Q: The target is a bacterial YkgJ family cysteine cluster protein: MITPKLLANILESFQEKLSLCGQLVSARQCDWDCCKYTDSYILFLPGELESARALGFDTSQYNILDDQYFGGAKAVPYTMGCCVDQTLSTNAYKSLDCRLFPYWFQIENNRLLMIEGLSCPIVRNGIPIEGLRREALRIAEILSDDPDIYAFLNAGRMINYRTVTRLVPVLD

The starting design is an antibody Fv: VH: QITLKESGPTLVKPTQTLTLTCTFSGFSLDTEGIAVSWIRQPPGKALEWLALINSKGDKINNPSLKSRLTVTKDTSKNQVVLTMTNMDPVDTATYYCARSDKGFYFDYWGQGTLVTVSS VL: DIQMTQSPSSLSTSVGDRVTITCRASQGIYYYLAWYQQKPGKAPKLLIYEADRLQSGVASRFSGSGSGTDFTFTISSLQPEDVATYFCQQYETLPVTFGQGTKLEIK

Predicted structure:
């Protein structure tokens, strides 16, 4: 389960990617494919929302559809871009889902996989994101030993993603 | 051919609840990206977006009216229903339902129905 | 909420003239802006979406431009049937919001 201390440590690393997304949308190379209010869901890991609120973040930009979603939460943003938009308040919480995109994680045959979203212009255009990839791998190691997070990642199936790294099996 | 039409009472007394029905044809609210919104226009004033319901059944209300609004859908009847509580004379307006596809700009509108709130 | 401010509030000009209407958002909205035409007693009609994209079936004399906070709507040569009120609308953030409109008349 995500704790306030763990979340604070994770959040120090993501500014490069967030700036890139704003630039891509301004250039019409992206239409907020991962976090627009019409068709996207934002996932919160077990403990993530509670930890964000405990750290003083504003989570009011999210319409929470299910706060019992496999121990975490499922939401829809109120903006076209919930994670990057400079028009949000300075203490608006930007989810790990949005910060990590195009990367995410999946459990398949008791193996933790890092997966990459095929719809993202960063991926389609070959834009260098080695810092984000490195941070995604670091976070995967942190998350892989947590049984609540493992269960959360095992419950869902992501479409339009490909496996880019096979990580050490948590249960093996 | 895509059409939308609003129906319901044209006169409501203060404090009463307004119920409006949007009946549409030529599209399905089950289609990904499609949403139906309610929008009102007081006489001589700007349009105000009230609420929406999308293909997944997600509902979003304008925060300024949040506690007063309920929106529901019946996709088998091609209908969306708006309920607005505690009506006041300032709520006098033409009420529209309108369609959007993947962004909340509205490509098809109903003709509108004028709702007058007076004693 | 994002406020949309239109200028001018009304405009009177001649058939064949170029018409320009501006719309300013209170904060950045990228290109998520639409323009509508509304004739008396009628619902709005969508003309422009994504700031500069012409809706299908709309005459080519209508155009839009801009991004961020400042947007412009243009009628290249005013026709008699263009007498109407014109609105901008942002759709970057819910609640979506509309300008107060610009009433366009012919001298």
């Amino acid at each position: 389960m995500i704790t306030p201390k763990l979340l604070a440590n994770i959040l120090e690393s993501f500014q490069e990617k967030l700036s890139l997304c704003g630039q891509l949308v301004s250039a019409r190379q992206c239409d907020w494919d991962c976090c627009k209010y019409t068709d996207s869901y934002i996932l919160f890991l077990p403990g993530e929302l509670e930890s964000a609120r405990a750290l003083g973040f504003d989570t009011s930009q999210y319409n929470i559809l299910d706060d019992q979603y496999f121990g975490g939460a499922k939401a829809v943003p109120y903006t076209m871009g919930c994670c990057v938009d400079q028009t949000l308040s300075t203490n608006a919480y930007k989810s790990l889902d949005c910060r990590l995109f195009p990367y995410w994680f999946q459990i398949e045959n008791n193996r933790l996989l890092m997966i990459e979203g095929l719809s993202c212009p960063i991926v389609r255009n070959g834009i260098p994101i080695e810092g984000l990839r490195r941070e995604a791998l670091r976070i995967a190691e942190i998350l892989s030993d947590d049984p609540d997070i493992y269960a959360f990642l095992n419950a869902g199936r992501m479409i339009n993603y490909r496996t880019v790294t096979r990580l050490v099996p948590v249960l093996d | 051919q895509i059409t939308l039409k609003e129906s319901g009472p044209t006169l409501v007394k203060p404090t009463q609840t307004l119920t409006l029905t949007c009946t549409f044809s030529g599209f399905s609210l089950d289609t990904e990206g499609i949403a139906v919104s309610w929008i009102r226009q007081p006489p001589g004033k700007a349009l105000e977006w009230l609420a929406l319901i999308n293909s997944k059944g997600d509902k979003i209300n304008n925060p300024s009216l949040k506690s007063r609004l309920t929106v529901t859908k019946d996709t088998s009847k091609n209908q969306v229903v708006l309920t607005m509580t505690n009506m006041d004379p300032v709520d006098t307006a033409t009420y529209y339902c309108a369609r959007s596809d993947k962004g909340f700009y509205f490509d098809y509108w109903g003709q509108g129905t004028l709702v007058t709130v007076s004693s | 909420d994002i406020q949309m401010t239109q200028s001018p509030s009304s405009l009177s000009t001649s058939v064949g003239d170029r018409v320009t209407i501006t719309c300013r958002a209170s904060q950045g909205i990228y290109y998520y802006l639409a323009w509508y035409q509304q004739k008396p007693g009628k619902a709005p009609k969508l003309l422009i979406y994504e700031a500069d994209r012409l809706q299908s079936g709309v005459a080519s004399r209508f155009s839009g431009s801009g991004s961020g906070t400042d947007f412009t709507f243009t009628i290249s040569s005013l026709q008699p049937e263009d007498v109407a009120t014109y609105f901008c609308q942002q759709y970057e953030t819910l609640p979506v919001t509309f300008g107060q409109g610009t009433k366009l008349e012919i001298k």

How does it sit on the target?

A: Every structure and binding effect here is computed, not measured. Numbering runs sequentially along each chain rather than by an antibody scheme. In VL, CDR-L1 and CDR-L2 meet the target between Val25 and Trp32, while CDR-L3 pairs its backbone with target Tyr78 and Met80. VH mainly covers target Tyr37 to Tyr41.

Q: The first step is VL p.Tyr31Lys. This tyrosine rests against target Val25 and Arg28 and hydrogen-bonds to the Cys30 backbone. Might the variant be expected to bind more poorly?

A: Yes, far poorer binding is expected, so the tyrosine stays. No reliable bound arrangement emerges. Lysine may fail because it gives up the ring and brings a positive charge toward target Arg28.

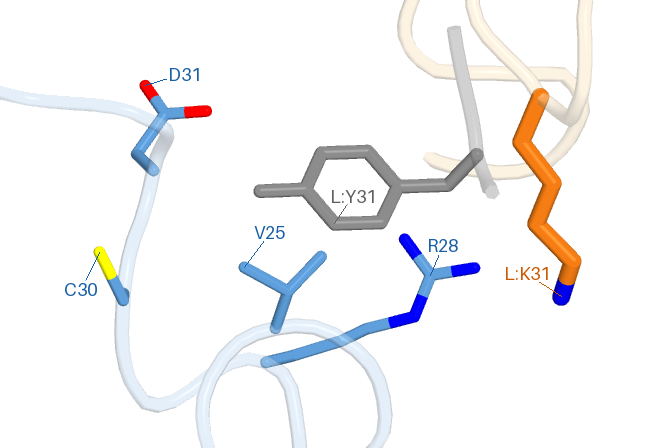
VL p.Tyr31Lys, with the old side chain gray, the new one orange, and target Val25, Arg28, Cys30 and Asp31 blue. Throughout, dashed lines are the polar contacts of just the one model drawn; the text counts only contacts that most of the models share.

Q: VL p.Gln27Tyr replaces a CDR-L1 glutamine that touches and hydrogen-bonds to target Thr87. Is it worse than the parent sequence, meaning the best design so far?

A: No, predicted binding is equivalent, and the swap is dropped. Tyrosine still touches Thr87 but loses the hydrogen bond, while VL Tyr30 reaches target Gly22, perhaps an even trade.

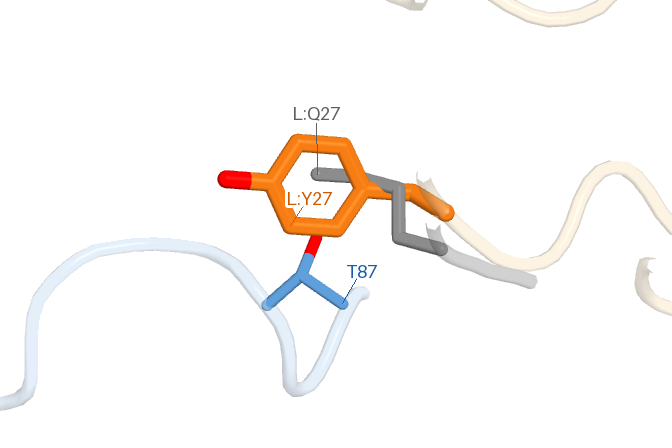
VL p.Gln27Tyr beside target Thr87.

Q: VL Tyr32, in the same loop, hydrogen-bonds to target Asp31 and lies against Trp32 and Met80. Does p.Tyr32Gln bind more tightly?

A: No, modelled binding is essentially unchanged, so the parent sequence stands. Glutamine keeps the Asp31 bond and the Trp32 contact. VL Glu92 now engages target Trp32 and Met80, and VH Lys102 gains a backbone hydrogen bond to target Lys36, which may offset the missing ring.

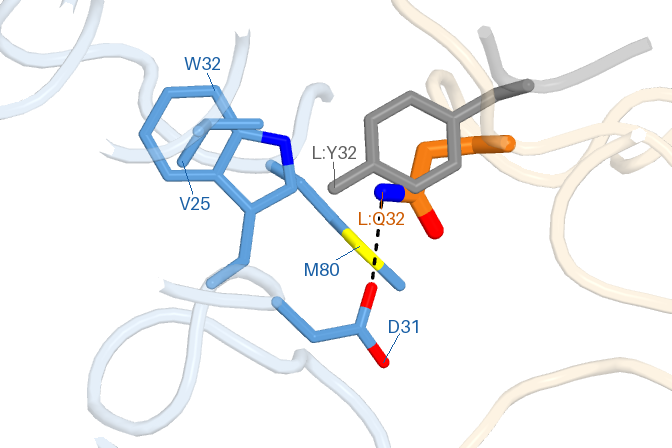
VL p.Tyr32Gln with target Asp31, Trp32 and Met80.

Q: In CDR-L3, VL Glu92 pairs backbones with target Met80 and sits near the likewise negative Asp85. How does binding shift, if at all, with p.Glu92Arg?

A: It is predicted to shift upward, and the swap is carried forward. Arginine preserves the pairing, adds a hydrogen bond to the Met80 backbone and leans on target Thr79. The bond from VH Lys102 to target Lys36 also appears here. Relieving repulsion from Asp85 probably contributes.

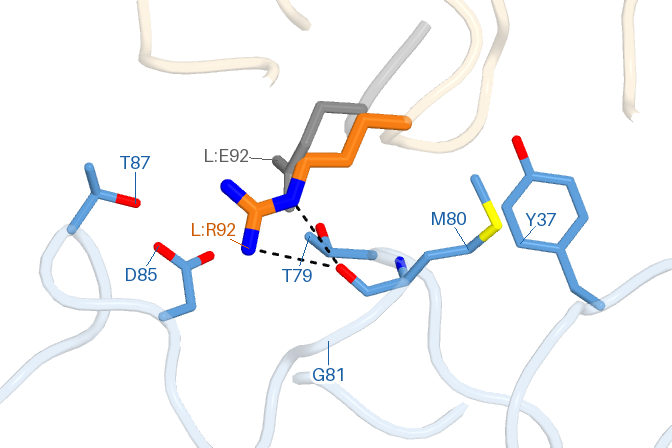
VL p.Glu92Arg near target Thr79, Met80 and Asp85.

Q: VH Lys56, in CDR-H2, hydrogen-bonds to the backbone of target Asp39 and touches Tyr41. Might p.Lys56Arg weaken binding?

A: No, predicted binding is similar, and lysine stays. Arginine keeps those contacts, presses against target Asp39 and Ser40, and bonds to the Ser40 backbone. Either long, positive side chain seems adequate.

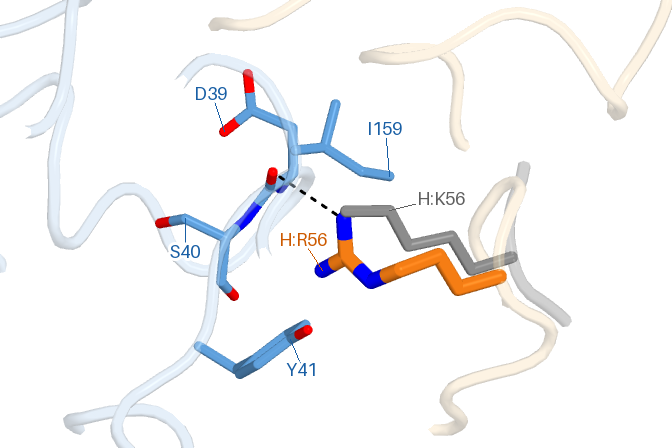
VH p.Lys56Arg alongside target Asp39, Ser40 and Tyr41.

Q: VL Tyr91, in CDR-L3, makes a backbone hydrogen bond to target Tyr37. Is p.Tyr91Pro worse than the parent sequence?

A: No, it is computed to be equivalent, and is not adopted. The bond survives, plausibly because it needs no particular side chain. VL Tyr31 loses contact with target Val25, and VL Tyr32 its bond to target Asp31, at no evident cost.

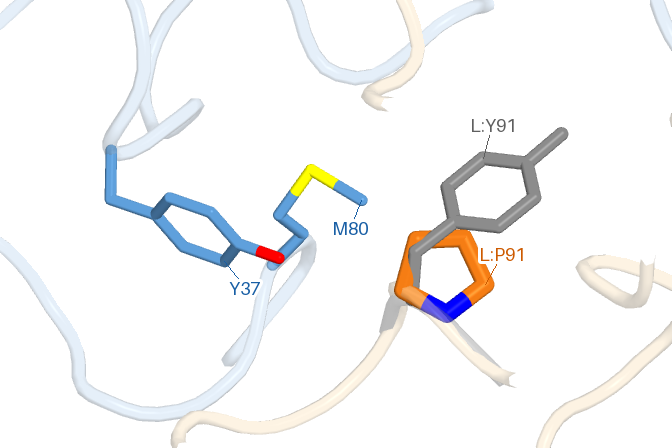
VL p.Tyr91Pro with target Tyr37 and Met80.

Q: VL p.Tyr32Gln returns, now alongside VL Arg92. The tyrosine still contacts target Asp31, Trp32 and Met80. Is binding tighter this time?

A: No, the prediction again hardly moves, and tyrosine remains. Glutamine now retains only the Met80 contact, suggesting that this position's bond to Asp31 is dispensable.

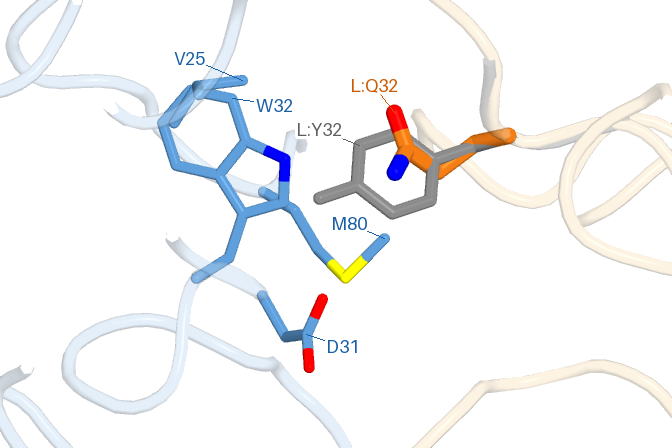
VL p.Tyr32Gln among target Val25, Asp31, Trp32 and Met80.

Q: In the parent sequence, VL Thr93 of CDR-L3 hydrogen-bonds to target Thr79. Might p.Thr93Trp bind more poorly?

A: Yes, much poorer binding is expected, and the swap is discarded. The complex is too uncertain to read contacts from. A bulky indole may not fit where the two backbones run so close together.

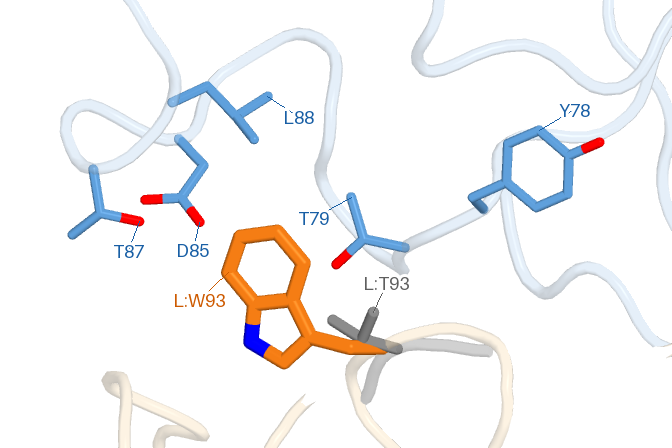
VL p.Thr93Trp near target Tyr78, Thr79 and Asp85.

Q: VH Phe104, in CDR-H3, lies against target Tyr37 and Thr38. Is p.Phe104Met worse at binding?

A: No, it is predicted to be better, and joins the parent sequence. Methionine rests on Tyr37. The backbone bond from VH Lys102 moves from target Lys36 to Thr38, while VH Asn54 loses its bond to Thr38. A flexible hydrophobic side chain may let the loop settle better, though the contacts alone don't explain the gain.

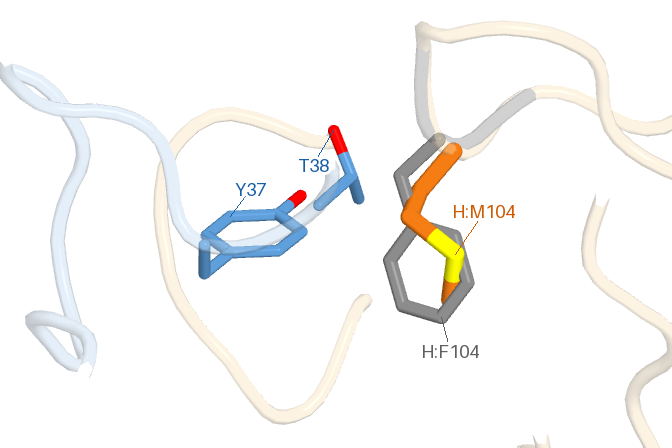
VH p.Phe104Met beside target Tyr37 and Thr38.

Q: VH Ile60, in CDR-H2, only grazes target Tyr37, Asn63 and Val76. Does p.Ile60Asn tighten binding?

A: No, computed binding is about the same, so isoleucine is retained. Asparagine hydrogen-bonds to Asn63, but that may merely replace bonds both side chains could make with water.

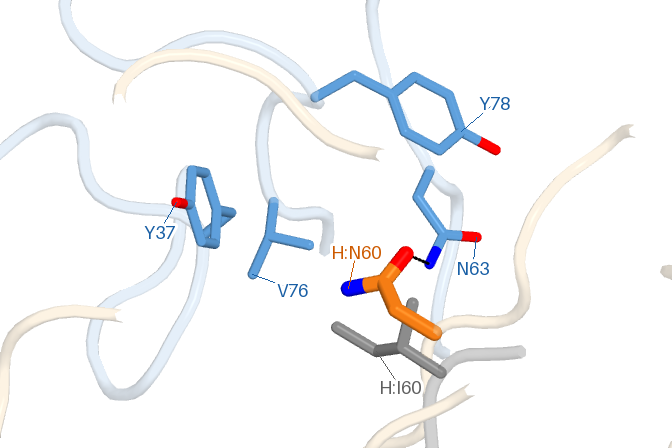
VH p.Ile60Asn with target Tyr37, Asn63 and Val76.

Q: Back in CDR-L1, VL Tyr30 nestles against target Val25 and Trp32. Which way, if either, does p.Tyr30Asn move binding?

A: Downward, in the prediction, so the parent sequence holds. Asparagine finds no lasting contact, and VL Thr93 stops resting on target Thr79. New hydrogen bonds from VH Asn54 to target Thr38 and VL Tyr32 to target Trp32 don't compensate. The small amide probably cannot cover this hydrophobic patch.

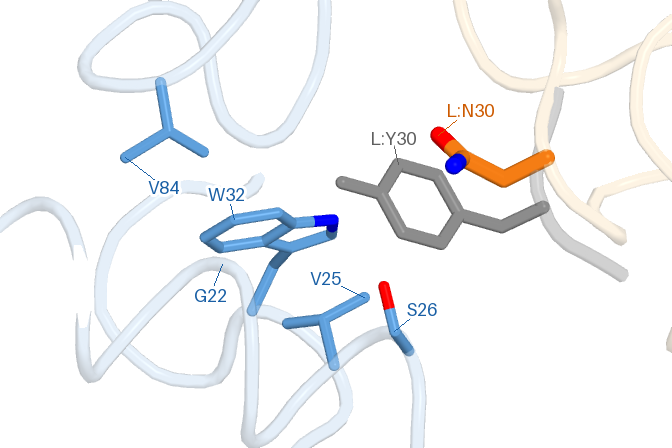
VL p.Tyr30Asn near target Val25, Ser26 and Trp32.

Q: VL Arg92 touches target Thr79 and bonds to the Met80 backbone. Might p.Arg92Tyr be expected to bind less well?

A: Yes, weaker binding is expected, and arginine stays. Tyrosine keeps those interactions and adds packing against target Met80 and Thr87, while VL Leu94 gains contact with target Tyr78. Since arginine beats both glutamate and tyrosine, positive charge near target Asp85 may matter more than extra contact, although no salt bridge appears.

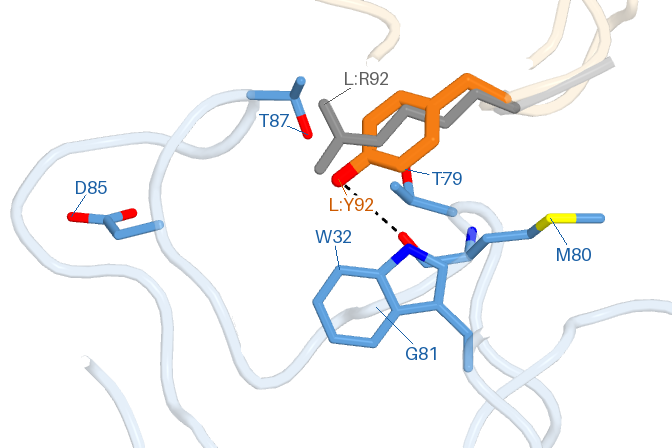
VL p.Arg92Tyr among target Thr79, Met80, Asp85 and Thr87.

Q: VH Gly33, in CDR-H1, just brushes target Asp39. Is p.Gly33Glu worse than the parent sequence?

A: No, it is modelled as equivalent, and glycine remains. Glutamate lies against Asp39, but VH Lys102 loses its bond to target Thr38. The gain and loss may cancel.

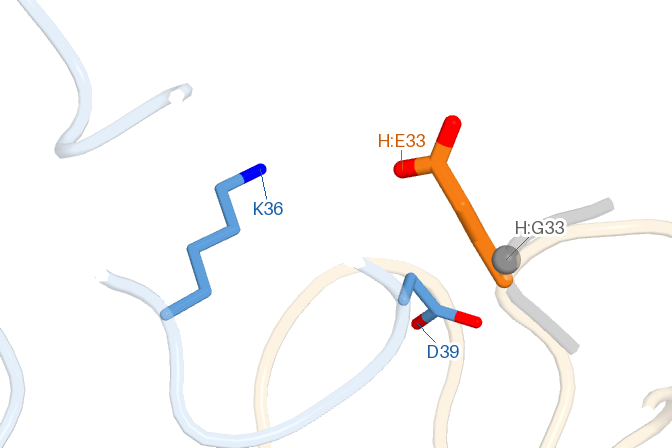
VH p.Gly33Glu with target Lys36 and Asp39.

Q: VH Gly103, in CDR-H3, has no consistent contact with the target. Does p.Gly103Asp bind more tightly?

A: Yes, tighter binding is predicted, and the swap is kept. Aspartate meets target Lys36 in a salt bridge, which likely outweighs having target Asp31 nearby. Elsewhere, VH Asn54 regains its bond to target Thr38, VH Glu32 nears the similarly charged target Asp39, and VL Tyr30 trades target Trp32 for Ser26.

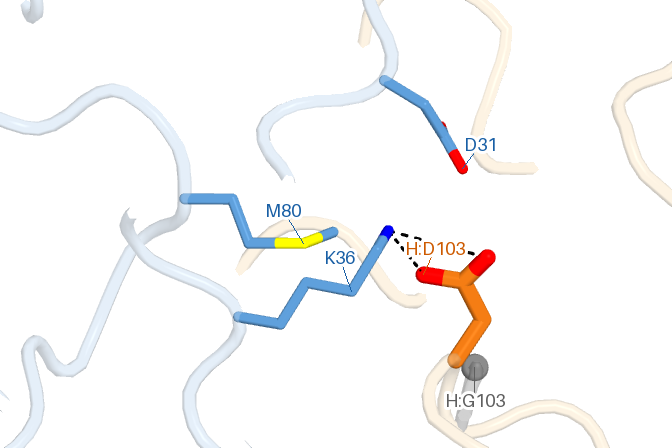
VH p.Gly103Asp beside target Asp31, Lys36 and Met80.

Q: Which design comes out best overall?

A: The one combining VL p.Glu92Arg, VH p.Phe104Met and VH p.Gly103Asp: VH: QITLKESGPTLVKPTQTLTLTCTFSGFSLDTEGIAVSWIRQPPGKALEWLALINSKGDKINNPSLKSRLTVTKDTSKNQVVLTMTNMDPVDTATYYCARSDKDMYFDYWGQGTLVTVSS VL: DIQMTQSPSSLSTSVGDRVTITCRASQGIYYYLAWYQQKPGKAPKLLIYEADRLQSGVASRFSGSGSGTDFTFTISSLQPEDVATYFCQQYRTLPVTFGQGTKLEIK

It is predicted to bind far better than the starting design, with a confidently modelled interface.

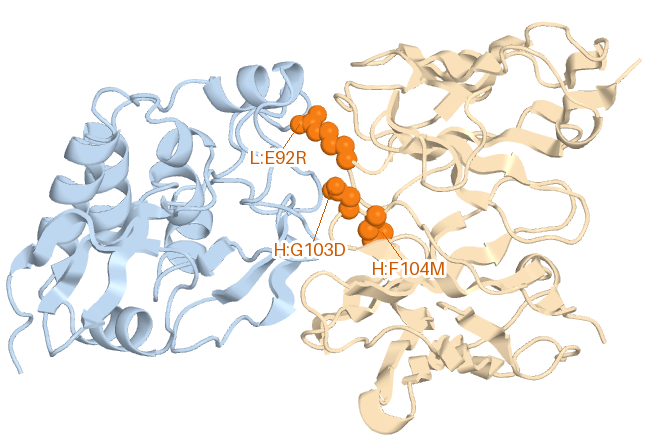
The whole final complex, with the target pale blue, the binder pale orange and side chains that differ from the start as orange spheres.

Q: What does this target want from a binder?

A: The predictions favor aromatic side chains at VL 30 and 31, covering the surface around target Val25, and a CDR-L3 backbone paired with target Tyr78 and Met80. Within that loop, they prefer arginine at VL 92, near an acidic part of the target, and compact threonine at VL 93. In CDR-H3, they favor aspartate at VH 103 facing target Lys36, and flexible, hydrophobic methionine at VH 104 against target Tyr37.

They argue against lysine at VL 31, a small polar residue at VL 30, great bulk at VL 93, and glutamate or tyrosine at VL 92. VL 27, 32 and 91 and VH 33, 56 and 60 tolerate the swaps tried without benefit, so an added contact alone is no assurance of better predicted binding.